Engineer: The target is an HTH gntR-type domain-containing protein, or possibly one domain of it. Its site spans several helices and nearby loops, and the binder is a 66-residue minibinder.

Target sequence: MELIISNSSSKPIYEQITSQIKAQIIAGQLAEGEQLPSIRALANSLRVSAITTKRAYADLESQGFIETVQGKGSFVAGGNKELIREEHLREIEGHLSRAVEAGRDLGLEPAELREMLDLLLDQDE

Starting binder: ESPWEWFEENFSEEEQQDILNMENEEGEIFTIKSGADYEKVKKFLEAELKEYYEEDGDEFSFELKQ

Predicted starting complex, target first:
């Protein structure tokens, strides 16, 4: 598991950790049932606070991407395909919401936004 | 309600960043610099860090300074 943390990023460190671990689970680089590093080990490896690492693992567990087995550690949760899809849909909806808001600020008609989306969807390679 | 939802509701963004970025000093000593309510921070961290140390099999030891 390779994580790249940027202190100059606008994203909080714990969010950088959660998003990168989620991406690796979604890509299949971290398999169902695979054990993650302990919070102490990861915090030391990344040279970040144990509190930040704990936050990141708590968020991943709350979202259903990992499970903690007391006394054994944290593991990639099973049955994640539906949760992964839901998380991706939520991200897409967030992007669309921001685009709609920006369009309203410019006075765009809904039809203009639909046309812009249609053009993006029709990009052919 | 998750503990981290409570955390976000009970601390300002500046306080949250200060707490999240506190480094482990000698003997697991953490120092509050943001003016956050000491007793609220202490109670929260005691709960969250105790679980962290018990997962590693270490003896729990924790001190918070103002």
């Amino acid at each position: 598991m390779e994580l790249i943390i940027s202190n100059s990023s606008s994203k909080p460190i714990y969010e950088q950790i959660t998003s990168q671990i989620k991406a690796q689970i979604i890509a299949g680089q971290l398999a169902e049932g695979e054990q993650l590093p302990s919070i102490r080990a990861l915090a030391n490896s990344l040279r970040v606070s144990a509190i930040t690492t704990k936050r990141a693992y708590a968020d991943l567990e709350s979202q259903g991407f990992i499970e903690t087995v007391q006394g054994k550690g944290s593991f990639v949760a099973g049955g994640n395909k539906e949760l992964i899809r839901e998380e991706h849909l939520r991200e897409i909806e967030g992007h669309l919401s921001r685009a709609v808001e920006a369009g309203r600020d410019l006075g765009l008609e809904p039809a203009e936004l639909r046309e812009m989306l249609d053009l993006l969807l029709d990009q052919d390679e | 309600e998750s503990p981290w939802e409570w955390f976000e509701e009970n601390f300002s963004e500046e306080e949250q960043q200060d707490i999240l970025n506190m480094e482990n000093e000698e003997g697991e000593i953490f120092t509050i610099k943001s003016g956050a309510d000491y007793e609220k921070v202490k109670k929260f961290l005691e709960a969250e860090l105790k679980e962290y140390y018990e997962e590693d099999g270490d003896e729990f030891s924790f001190e918070l300074k103002q």

How do the two meet?

Analyst: Binder M22, F30, L45 and L49 gather around target I51. Binder Y53, D56 and D58 meet target R40, while W4, E8 and L20 meet target R55. On the binder's third helix, E48 pairs with target K54 and Y52 rests on target I39. All structures and outcomes here are computed, not measured.

Engineer: The first trial is F7L, in the binder's first helix. F7 only grazes target R55. What happens?

Analyst: It scores below the starting design, which remains our template, the best design so far. The variant has no reliable pose, so its contacts cannot explain the drop.

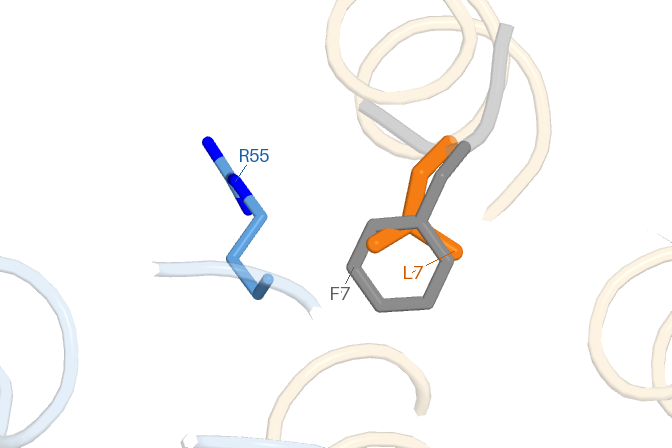
F7L beside target R55, with the variant laid onto the earlier pose, the old side chain gray, the new one orange and the target residue blue. Throughout, dashed lines are the polar contacts of just the one model drawn; the text counts only contacts that most of the models share.

Engineer: What about F30W? That phenylalanine sits in the first strand, against target I51.

Analyst: Predicted binding is weaker, and F30 stays. The bulkier indole may not fit among the side chains around target I51, but the pose is too uncertain to tell.

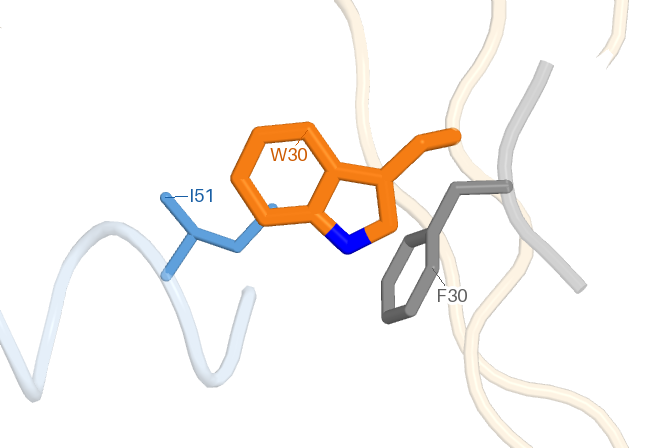
F30W and target I51, with the variant laid onto the earlier pose.

Engineer: Y53D puts an acid in the third helix, where tyrosine lies against target R40.

Analyst: Predicted binding is essentially unchanged, so the template keeps Y53. D53 forms a salt bridge with target R40, and the pose shifts. Binder W4 reaches target I51 and binder N21 reaches target I13, while M22 and F30 leave target I51. The gains and losses may cancel.

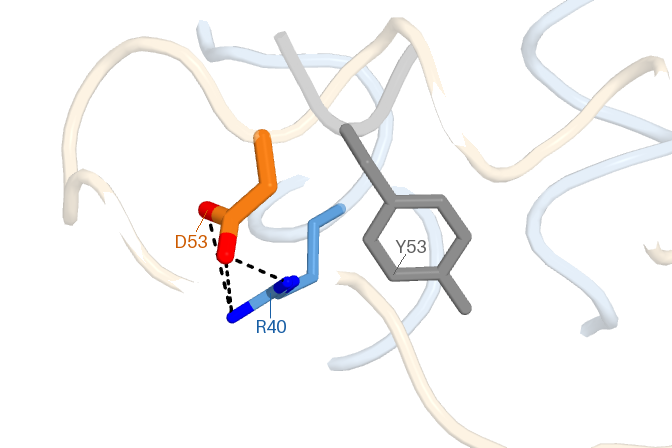
Y53D beside target R40.

Engineer: L49, in the same helix, contacts target I51. How does L49W fare?

Analyst: It scores about level with the template and is not kept. No dependable pose emerges, so this does not show that tryptophan fits there.

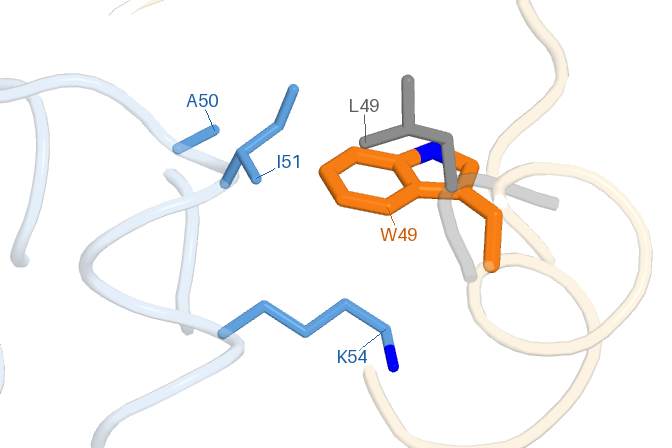
L49W with target A50, I51 and K54.

Engineer: E55D shortens an acid in the third helix that just brushes target T68.

Analyst: Predicted binding is improved, and this becomes the template. D55 sits against target G71 and hydrogen-bonds to its backbone. Binder L49, E51 and Y52 gain contacts with target K54, Q70 and T68, respectively. The shorter side chain probably holds its carboxylate at a better distance from the target's backbone.

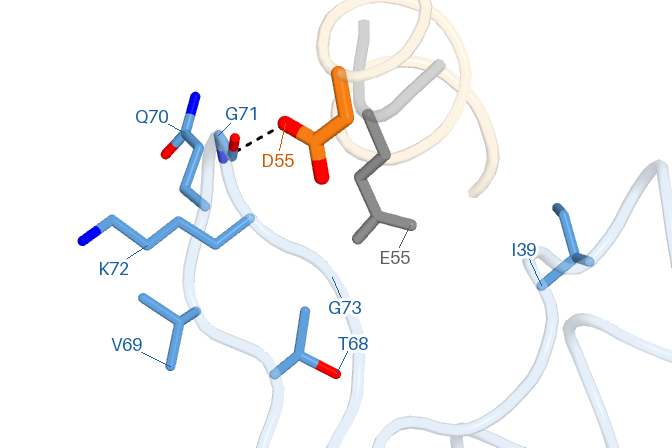
E55D with target I39 and the stretch from T68 to G73.

Engineer: M22 reaches target I51 from a binder loop. What does M22W do?

Analyst: It scores below the template, so methionine stays. W22 only skims target V48 and S49. The pose moves, giving binder W4 more contact but breaking the hydrogen bond from L20's backbone to target S49 and the salt bridge from binder E28 to target R40. A rigid ring may be unable to settle where flexible methionine does.

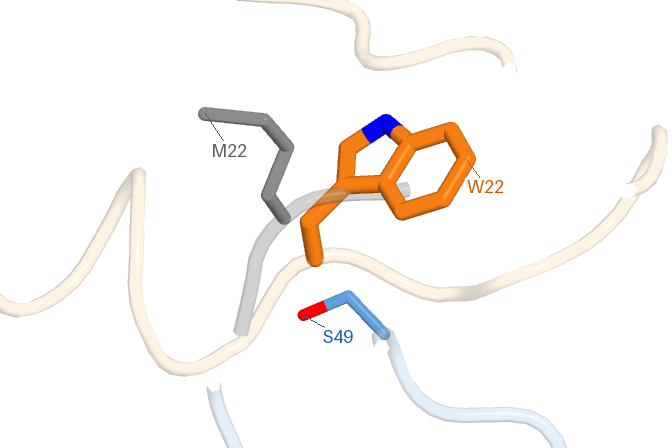
M22W near target S49, with the old binder laid onto the new pose.

Engineer: Now F7L is made on the template carrying E55D. F7 still has only a glancing contact with target R55.

Analyst: Here predicted binding is stronger, and F7L is carried forward. L7 has no lasting target contact, but the binder shifts so that W4 lies against target I51, K54 and A58. Losses include binder E8's salt bridge to target R55. The benefit seems indirect, perhaps through how the first helix sits. Since the same mutation scores below the starting design, its effect evidently depends on the surrounding sequence.

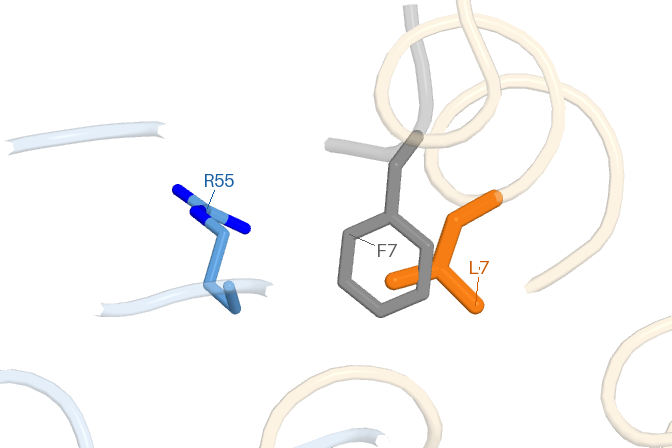
F7L beside target R55.

Engineer: Y52I replaces a third-helix ring that now touches target I39 and K54.

Analyst: This scores above the template and replaces it. I52 keeps both contacts and adds target R40 and A50. As the pose adjusts, E8 regains its salt bridge and L20's backbone bonds to target S49 and the backbone of target T52, though binder N21 leaves target I13. A compact, branched hydrophobe probably nests in this patch better than a long, flat tyrosine.

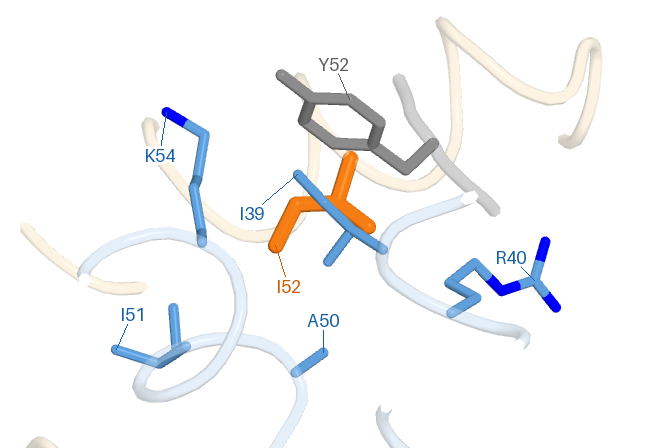
Y52I among target I39, R40, A50, I51 and K54.

Engineer: F44, also in the third helix, makes marginal contact with target I51. What of F44N?

Analyst: Predicted binding is greatly reduced, and F44 stays. The variant cannot be placed with confidence. The ring may support the binder's own core, a job that asparagine, polar and a poor helix former, is ill suited to.

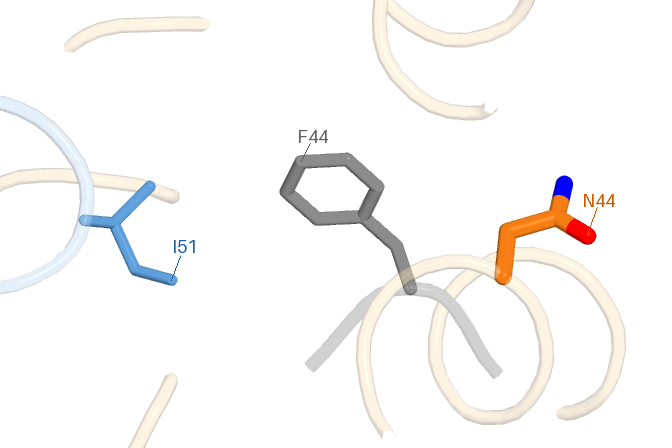
F44N and target I51, with the variant laid onto the earlier pose.

Engineer: E48Q removes the charge from a third-helix residue that forms a salt bridge with target K54.

Analyst: Predicted binding is stronger, so Q48 joins the template. It hydrogen-bonds to the same lysine. Binder E51 also pairs with target K54, so a neutral amide may preserve a polar link while easing repulsion along this acidic helix.

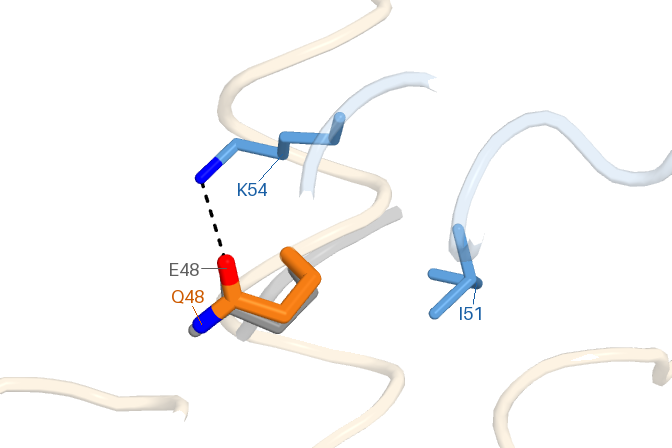
E48Q with target I51 and K54.

Engineer: Y53 still leans on target R40. How does Y53E compare?

Analyst: It scores far below the template and is dropped. E53 finds no stable partner on the target. Binder F60 gains contact with target R40, but D56 loses its salt bridge there and Q48 its bond to target K54. Aspartate at 53 does pair with the arginine on the earlier template, so keeping that contact may matter more than carrying a negative charge.

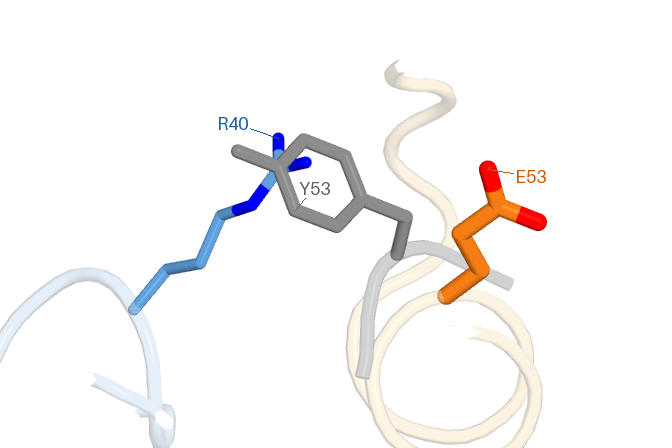
Y53E beside target R40.

Engineer: E51 lies along target K54 and forms a salt bridge with it. What happens with E51F?

Analyst: Predicted binding is much weaker, and E51 is retained. F51 makes no consistent target contact. The likely cost is losing both the charge pair and the packing against the lysine, with the ring replacing neither.

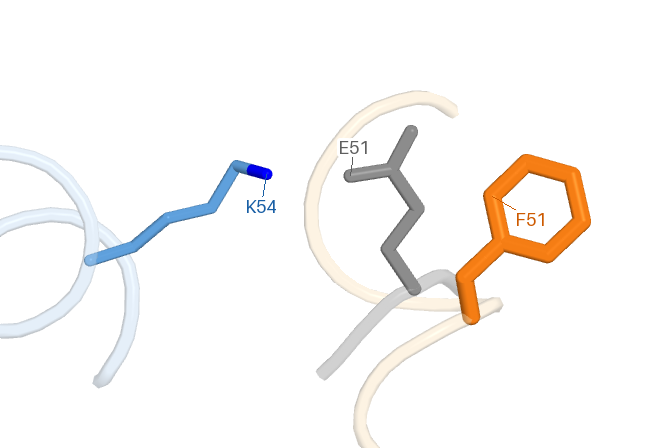
E51F beside target K54.

Engineer: In the second helix, Q17 scarcely reaches target P12. And Q17L?

Analyst: The variant falls far below the template, which keeps Q17. L17 does pack against target P12, and binder L20 gains a hydrogen bond to target T52, so the contacts do not explain the result.

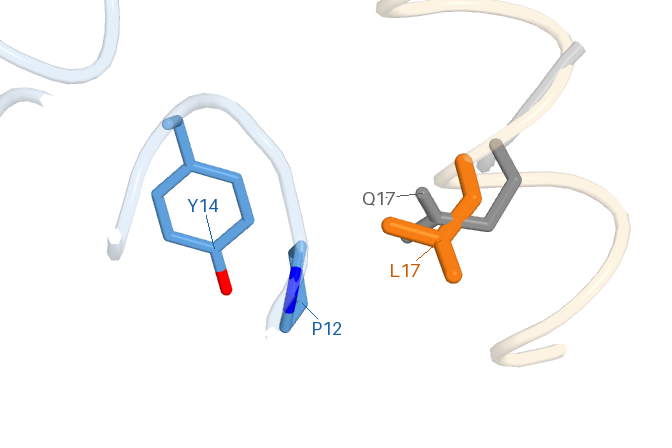
Q17L with target P12 and Y14.

Engineer: Q48A trims the side chain that hydrogen-bonds to target K54 down to a methyl group.

Analyst: Predicted binding is sharply reduced, so Q48 stays. A48 has no steady hold on the target. Binder E51 loses its salt bridge, and L45 and L49 come away from target I51. New contacts from F44 to target I51 and D55 to target K54 apparently fail to compensate. A long polar side chain at 48, whether glutamate or glutamine, may help position the whole helix.

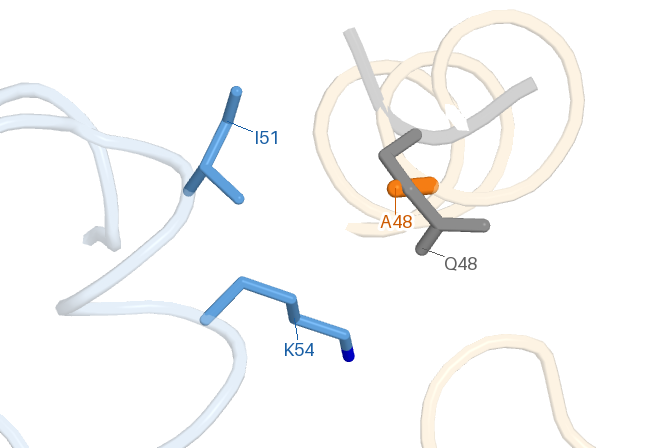
Q48A with target I51 and K54.

Engineer: E8D shortens the first-helix acid that pairs with target R55.

Analyst: It scores below the template and is not adopted. D8 still forms the salt bridge, so the contacts show no clear cause. Aspartate's shorter reach or lower helix propensity could be responsible.

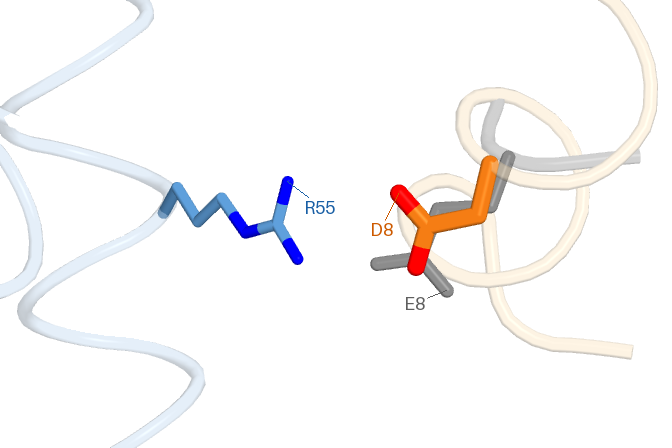
E8D beside target R55.

Engineer: D58 forms a salt bridge with target R40 from a binder loop. What does D58Q give?

Analyst: Predicted binding is far weaker, and D58 remains. Q58 hydrogen-bonds to target R40. Binder Q17 and N21 gain contacts, but L20's backbone loses its bond to target S49 and changes how it bonds to target T52. The full charge seems to matter here, unlike at binder position 48.

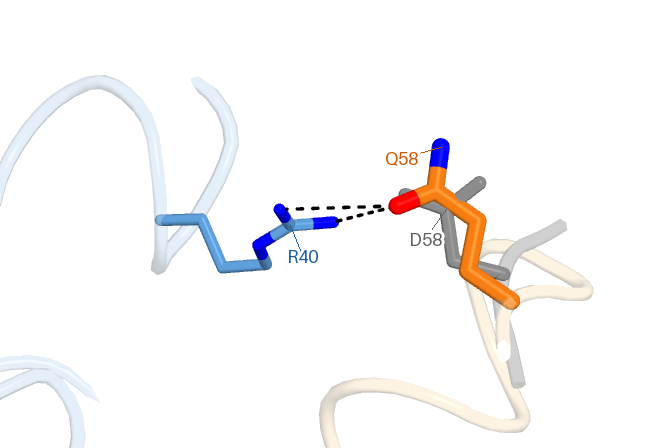
D58Q beside target R40.

Engineer: Which design ranks highest overall?

Analyst: The one carrying F7L/E48Q/Y52I/E55D. It scores far above the start, and its interface is predicted with confidence.

Final binder: ESPWEWLEENFSEEEQQDILNMENEEGEIFTIKSGADYEKVKKFLEAQLKEIYEDDGDEFSFELKQ

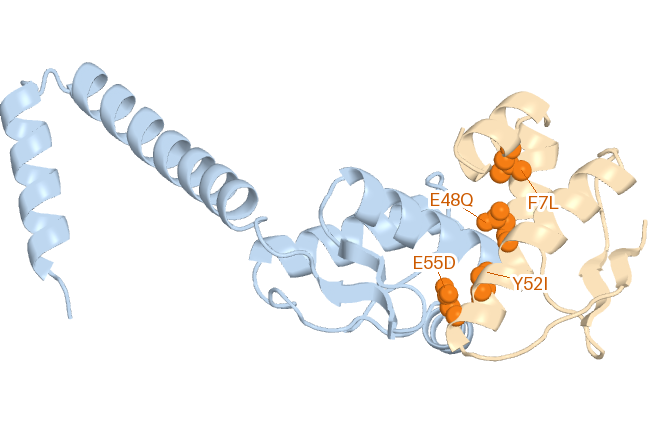
The whole final complex, with the target pale blue, the binder pale orange and the side chains of F7L/E48Q/Y52I/E55D as orange spheres.

Engineer: So what does this target want from a binder?

Analyst: The predictions favor a hydrophobic center bordered by partners for the target's basic residues. Binder W4, L45 and L49 cover target I51, and a compact I52 fits against target I39 and A50. Binder L20 packs against target Y14 and R55 while its backbone bonds to target S49 and T52.

Around that center, target R40 is best served by acids at binder 56 and 58, with Y53 alongside. Target K54 takes an acid at 51 and an amide at 48, and target R55 takes glutamate over aspartate at 8. D55 and, in its presence, L7 are also favored, although neither is among the final design's main contacts.

The predictions argue against tryptophan at binder 22 or 30, removing the charge at 51 or 58, alanine at 48 and glutamate at 53. They also favor keeping F44 and Q17, where the replacements score far lower even though the original residues hardly touch the target.